Q: A leucine in a loop of the target, a sulfotransferase from Chromatiales, lies against both the sheet and the helix of a 65-residue minibinder.

The target is: MKLDRLAREGKACSPKKWIFVVGCYNSGTTLLHDVIASHPSVASMPREGQYCTDQLTIPSEVGLTRTWALNPERFVPRPGNEPDAEKLKRQWCGMMSDPRLPVFIEKSIPNAARIEWLNRHFDNAYFIALVRNGYAVAEGINRKAGQSVEIAAKQWQQSNRIMLDQLDKVEHKLILKYEDITAQPAEQMQNIMDFLGLDGSELLADRKWTVHGVTSNIRNMNKRSLSRLSQEDKEYIYQEARELLDYFDYSAEA

The starting binder is: MEEVRFSHGDENVTIRPSKNADGDIVFTVILRKKDGSGERIARITTDDDMAEAALEFIISVIKNR

Structure prediction before any mutation:
């Protein structure tokens, strides 16, 4: 009912900037989204944007829980089968924490298939893409969704291939590895804030504070995830995802 | 996972884990001024297998403000 009312009667908002966090399942996109959304200039929705609209296909509703990239034609916008962008904007704007704020952030996992479409329909769109070791992602999908490691690896490979191909077509993009964020968290967060044109000292803070960093590295959870995989699982994962595992120089040995 | 508390600058920090309806871990980050002048609350959601790294990242963000 609220979504129906927003679709008919809502206003499309006009923030100065849209931030889209994109990436495969279990790559850290929710964490990054929520940290950026803690900035006082950033509005966010109470959940993933795909649950705040009736305009986007949700993977679980079409039998593709955590595996949308196995059937990407259901998610890639095409001429004659596109979301209604004005209806979507009315619904998303009405679900924002404060629609008067200058910056809006959104995250929905299947948006990796919609990057070019979002860039065309949302003014001043900025994309932050996260990639994580495909062995670790496949382990997480296997454990959380019960998909075989082969299917999970294919999801990782195909979602990241689609994401990368679409990112080549947009101006404002930043592609990050989870592993670099864990190894150099302060430097990577500063890089993100510079890219977004936001003051990182305002994250979780009063604007008037000056940040003095003391932070060392943070724990990389890949080792734990990789330790749960058998050697046979690792071989299956490589066979399904070798191109992008090799491209990103990811190994099963963390 | 247990609640974390520490001081940073003129604030006392509490980071309280909980689970949401989807089974994800939610960190409620509470920052209270030591002089009692105010508090702020943020909620940061993460997958269960990333919770320890997420906690360390949140602490890193706070300490580098």
């Amino acid at each position: 009912m609220k979504l129906d009312r927003l679709a008919r009667e809502g206003k499309a908002c006009s923030p100065k900037k849209w931030i889209f966090v994109v990436g495969c399942y279990n790559s850290g996109t929710t964490l990054l989204h929520d940290v950026i959304a803690s900035h006082p200039s950033v509005a966010s929705m109470p959940r993933e944007g795909q649950y705040c609209t009736d305009q986007l296909t949700i993977p679980s509703e079409v039998g593709l829980t955590r595996t949308w990239a196995l059937n990407p034609e259901r998610f890639v916008p095409r001429p004659g089968n596109e979301p209604d962008a004005e209806k979507l904007k009315r619904q998303w704007c009405g679900m924002m924490s404060d629609p008067r704020l200058p910056v809006f952030i959104e995250k929905s996992i299947p948006n990796a298939a919609r990057i070019e479409w979002l860039n065309r329909h949302f003014d001043n769109a900025y994309f932050i893409a996260l990639v994580r070791n495909g062995y670790a992602v496949a382990e997480g999908i296997n454990r959380k969704a019960g998909q075989s490691v082969e299917i999970a690896a294919k999801q990782w490979q195909q979602s990241n291939r689609i994401m990368l191909d679409q990112l080549d077509k947009v101006e404002h993009k930043l592609i990050l590895k989870y592993e670099d964020i864990t190894a150099q968290p302060a430097e990577q967060m500063q890089n993100i804030m510079d890219f977004l044109g936001l003051d990182g000292s305002e994250l979780l803070a009063d604007r008037k504070w000056t940040v003095h960093g003391v932070t060392s590295n943070i724990r990389n959870m890949n080792k734990r995830s990789l330790s749960r995989l058998s050697q046979e699982d690792k071989e299956y994962i490589y066979q399904e995802a070798r191109e992008l595992l090799d491209y990103f120089d990811y190994s099963a040995e963390a | 996972m247990e609640e974390v508390r520490f001081s940073h600058g003129d604030e006392n920090v509490t980071i309280r884990p909980s689970k949401n309806a989807d089974g994800d871990i939610v960190f409620t980050v509470i920052l209270r001024k030591k002089d009692g002048s105010g508090e702020r609350i943020a909620r940061i959601t993460t997958d269960d297998d990333m919770a320890e790294a997420a906690l360390e990242f949140i602490i890193s963000v706070i300490k580098n403000r």

How do the two fit together?

A: That leucine is target L204. The binder's helix rests on it and on a hydrophobic surface including target L31, V35, P185 and M189. The binder's fourth strand runs past target D34, and an acidic binder loop faces target R143 and K144. All structures and binding outcomes here are computational estimates, not measurements.

Q: What does M50Q do, in the binder loop before the helix?

A: Predicted affinity is about the same, so the starting design stays. Methionine rests against target G28 and Y178, while glutamine hydrogen-bonds to Y178 and touches target M221, apparently an even trade.

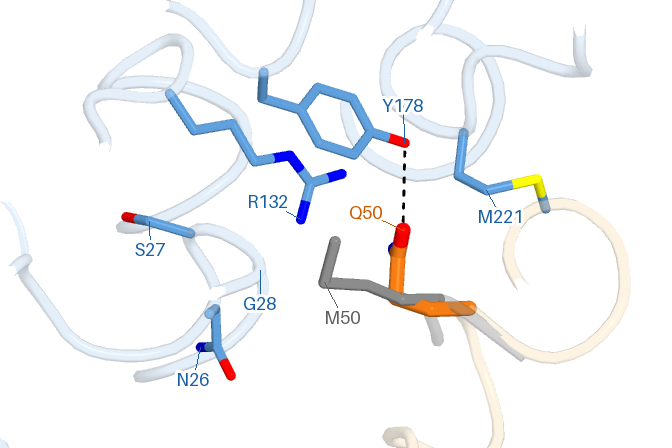
M50Q near target G28, Y178 and M221, with the old side chain gray, the new one orange and target residues blue. In every panel, a dashed line is a polar contact in that particular model; a bond that most other predictions lack is treated as absent in the text.

Q: And M50Q together with E56D and F57L in the helix?

A: Predicted affinity again holds level, and the mutant is set aside. The binder shifts, with Q50 now hydrogen-bonding to the backbone of target N26. The shorter D56 keeps a hydrogen bond to target R219 but loses the salt bridge, and L57 reaches less of the hydrophobic surface than phenylalanine.

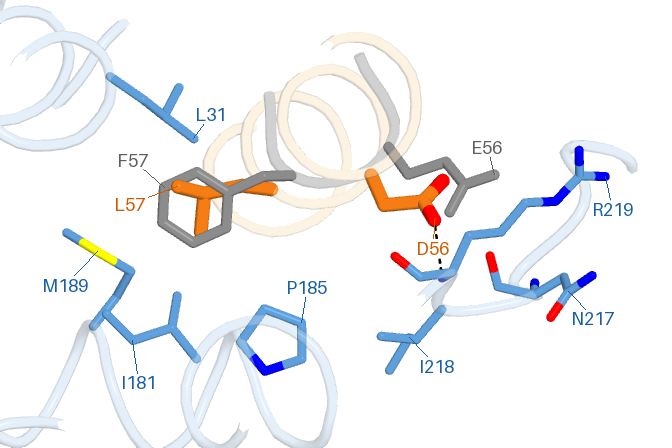
F57L and E56D with target L31, P185, M189 and R219.

Q: What about L31G, in the binder's third strand?

A: Little change in binding is predicted, and it is not kept. Glycine gives up the leucine's contact with target L204, which suggests that this particular contact is dispensable.

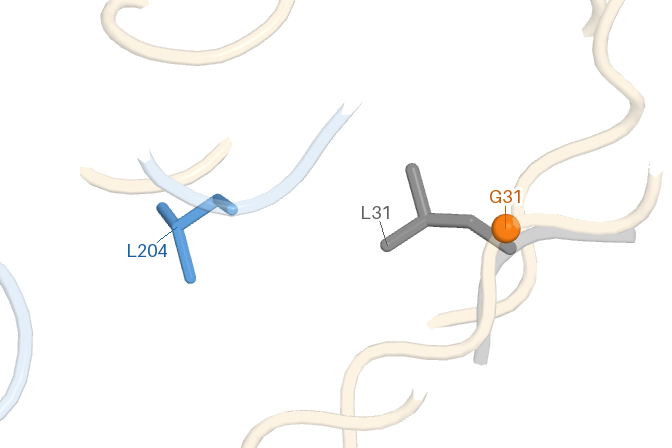
Binder mutation L31G beside target L204.

Q: How does E56A fare?

A: It leaves predicted affinity about where it is, so glutamate stays. Alanine still touches target I218 but loses the salt bridge and hydrogen bond to target R219. Those bonds may earn little, as is common when water competes for charged groups.

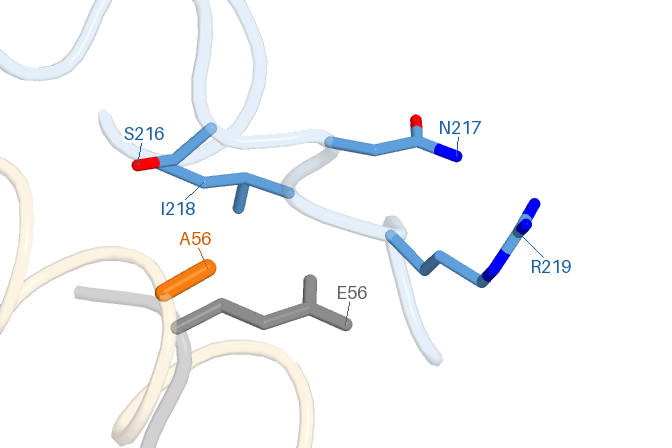
E56A with target I218 and R219.

Q: What happens with D49N in the acidic loop and N64M at the helix's end?

A: The pair is predicted to weaken binding and is dropped. Beforehand, binder D49 forms a salt bridge with target R143, and N64 hydrogen-bonds to target T215. The mutant cannot be placed reliably, so its contacts are unknown. Losing the charge is a plausible cause, but either mutation could be responsible.

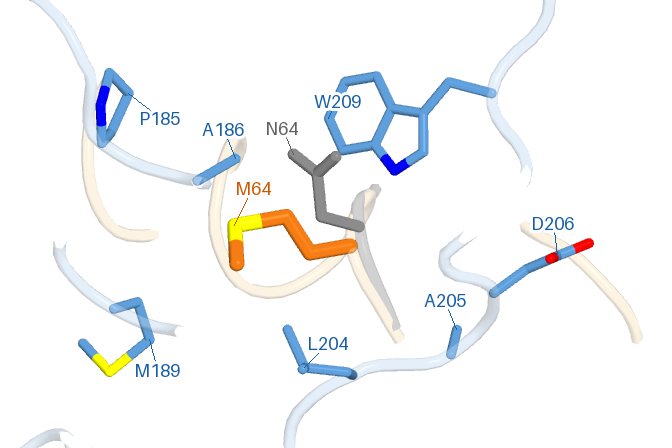
N64M with target P185, A186, M189 and L204.

Q: And N64H alone?

A: Predicted affinity hardly moves, and the start remains the best design so far. Histidine exchanges the hydrogen bond to target T215 for contact with target A186 and V211, so asparagine does not seem essential.

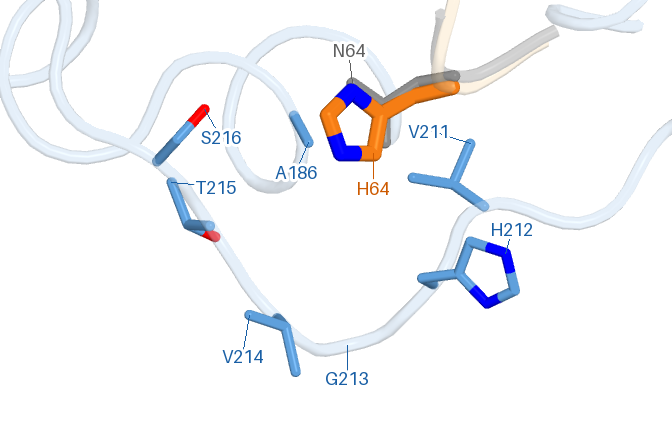
N64H near target A186, V211 and T215.

Q: What does F57L do by itself?

A: It is predicted to strengthen binding, and this mutant becomes the best design so far. Leucine keeps contact with target L31, P185, M189 and I218 while letting go of V35 and I181. Elsewhere, binder M50 gains target R132, though some other contacts disappear. A smaller hydrophobic side chain may settle more easily here, a benefit that M50Q and E56D apparently mask in the earlier combination.

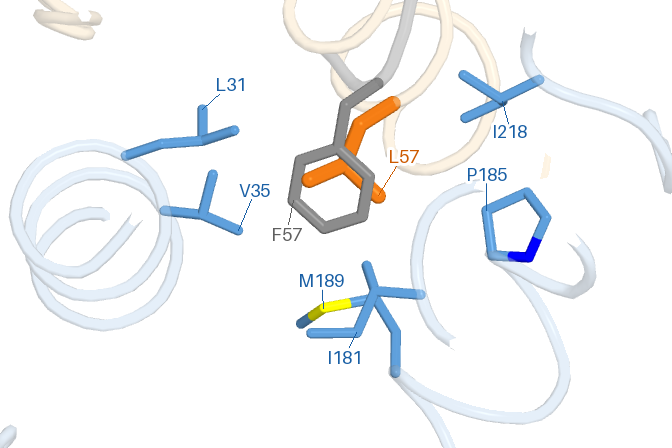
F57L among target L31, V35, I181, P185, M189 and I218.

Q: Building on that, what about D49I?

A: Predicted affinity is much lower, so aspartate stays. Although close to the acidic target E139, D49 forms salt bridges with target R132 and R143 and a hydrogen bond with S225. Isoleucine can offer none of these, which probably explains why no dependable binding arrangement emerges.

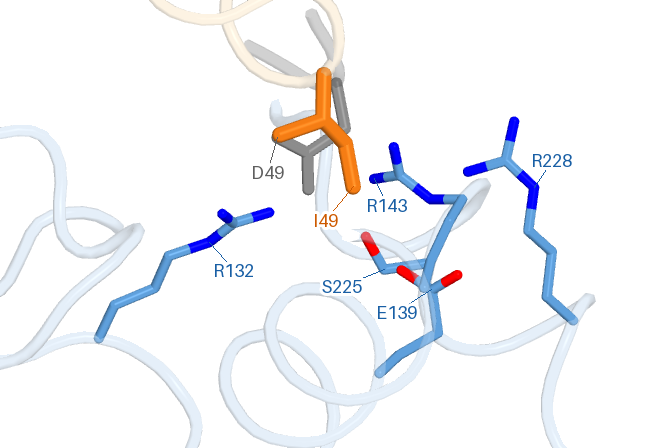
D49I with target R132, E139, R143 and S225.

Q: How about A42V and R43D in the fourth strand, with I62V in the helix?

A: Predicted affinity is higher, and all three carry forward. As the binder repositions, V42 presses on target L204, which alanine only grazes, while V62 draws back from it. D43 has just glancing contact with target D34 and T210. Fuller packing from the strand may help, but no single mutation can take the credit.

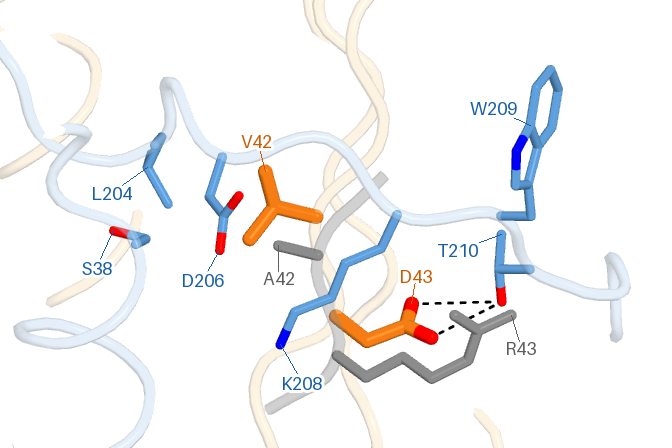
R43D and A42V near target L204, K208 and T210.

Q: What comes of I44T in that strand, paired with E56I?

A: This mutant is predicted to weaken binding greatly and is discarded. Its position on the target is uncertain. In the best design so far, I44 lies against target D34 and V35, while E56 has no lasting contact. That casts suspicion on the smaller, more polar threonine, without clearing E56I.

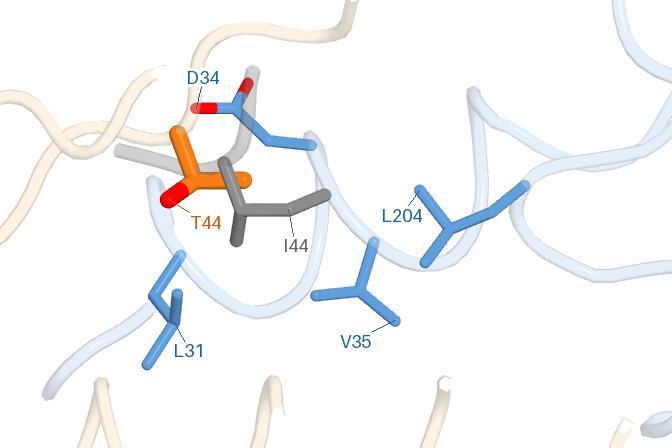
I44T with target L31, D34, V35 and L204.

Q: And I41V, also in the fourth strand?

A: Predicted affinity is essentially unchanged, and isoleucine stays. It only brushes target K208 and T210, so there seems little to lose when valine falls out of contact.

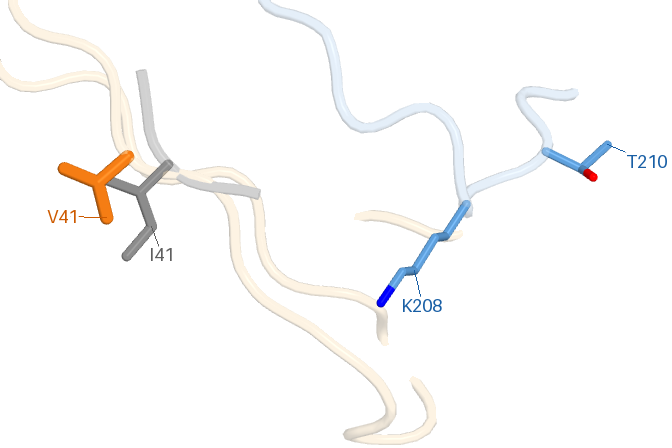
I41V beside target K208 and T210.

Q: What about M1H at the binder's N-terminus, with T46A in the fourth strand?

A: Together they are predicted to strengthen binding, and both are kept. The binder shifts, and A46 sits against target L31, which threonine scarcely reaches. H1 comes lightly against target N217, and binder R40 gains a salt bridge to target D206. A small nonpolar residue may let the strand approach more closely, though the two effects cannot be separated.

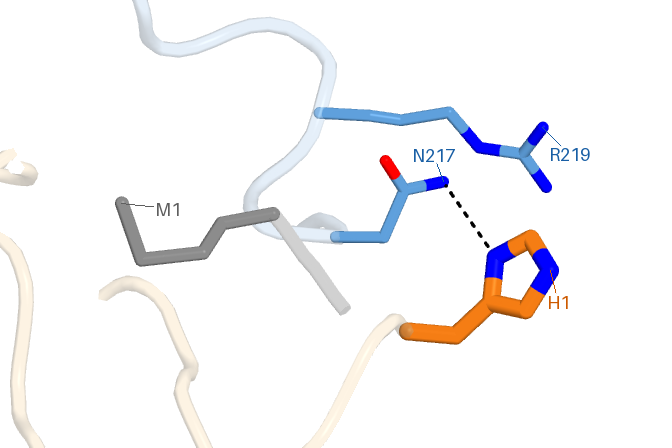
M1H near target N217 and R219, with the old binder laid onto the new pose.

Q: How do the loop mutations E2Y and A21T fare alongside V42Y?

A: Predicted affinity is lower, so none is retained. Where valine touches target L204, tyrosine also reaches S38 and R207 and hydrogen-bonds to the target backbone at L204 and A205. Binder Y2 skims target I218, and T21 has no stable contact. The binder moves, but these added contacts do not explain the loss.

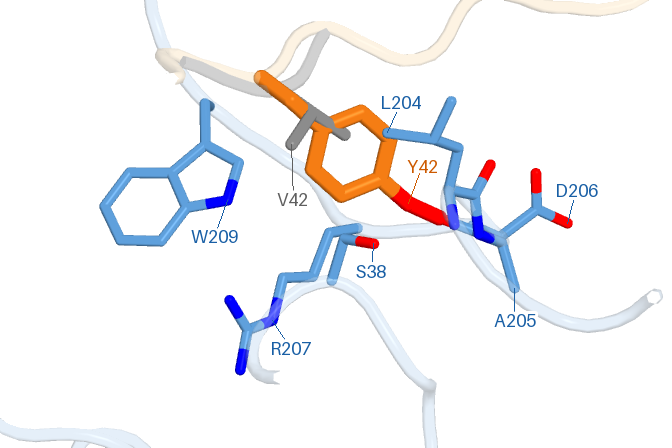
V42Y with target S38, L204, A205 and R207.

Q: What does A54G do in the helix?

A: Predicted affinity is higher, making this the best design so far. Glycine eases off target L31, and neighbouring binder A53 gains contact with target Y178. Binder R40 loses its salt bridge to target D206, and T45 a hydrogen bond to target D34. Glycine usually destabilizes a helix, but removing the methyl group may let this one seat better.

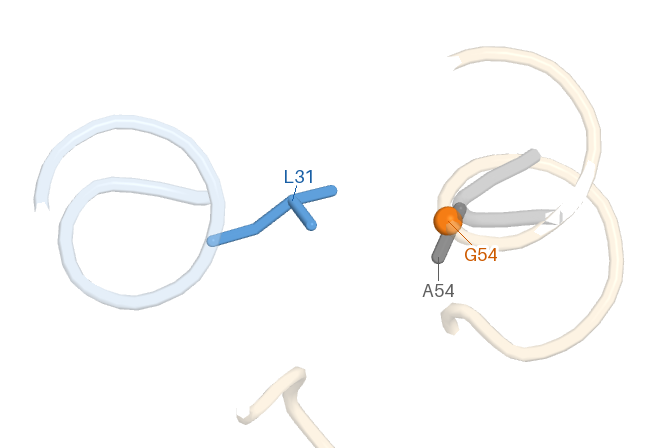
A54G beside target L31.

Q: And R5K in the first strand, with the reversions D43R and V62I?

A: The combination is predicted to weaken binding sharply and is not kept. Binder position 5 stays out of steady contact, position 43 still only grazes target D34, and I62 regains its packing against target L204. The binder shifts, and its A53 loses target T182. These modest changes do not account for so large a drop.

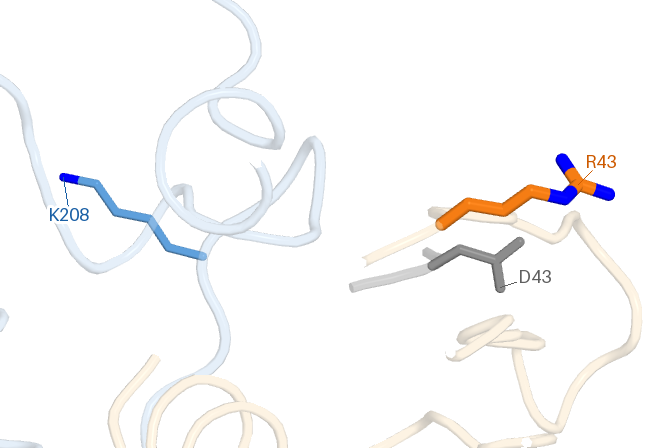
D43R near target K208.

Q: Which design comes out best overall?

A: The one carrying M1H, A42V, R43D, T46A, A54G, F57L and I62V. Its predicted affinity is much higher than that of the start, and its interface is modelled with confidence.

Its sequence is: HEEVRFSHGDENVTIRPSKNADGDIVFTVILRKKDGSGERIVDITADDDMAEAGLELIISVVKNR

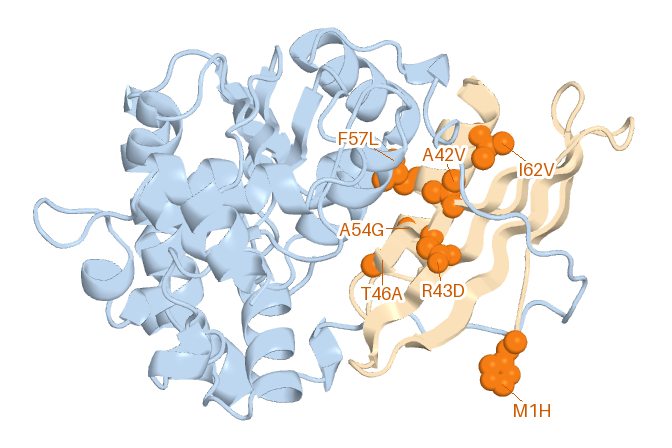
The whole final complex, with the target pale blue, the binder pale orange and side chains that differ from the start as orange spheres.

Q: So what does this target want from a binder?

A: The predictions favor compact nonpolar side chains along the binder's helix and fourth strand. In the helix, that means leucine over phenylalanine at 57, against target L31, I181, P185 and M189, and glycine over alanine at 54. Binder V61 and R65 hold the target's L203 and L204 loop, though neither is varied. In the strand, V42 meets target L204, I44 meets target D34 and V35, and A46 meets target L31, with the caveat that these preferences come from combined mutations.

They also favor an acidic residue at binder 49. In the final design, D49 pairs with target R132 and its neighbour D48 with target R143.

The predictions argue against a hydrophobic replacement at 49 and, less certainly, against a polar residue at 44, a bulky aromatic at 42, or restoring R43 and I62 alongside R5K. Side chains that fit the surface appear to matter more than side chains that reach as much of it as possible.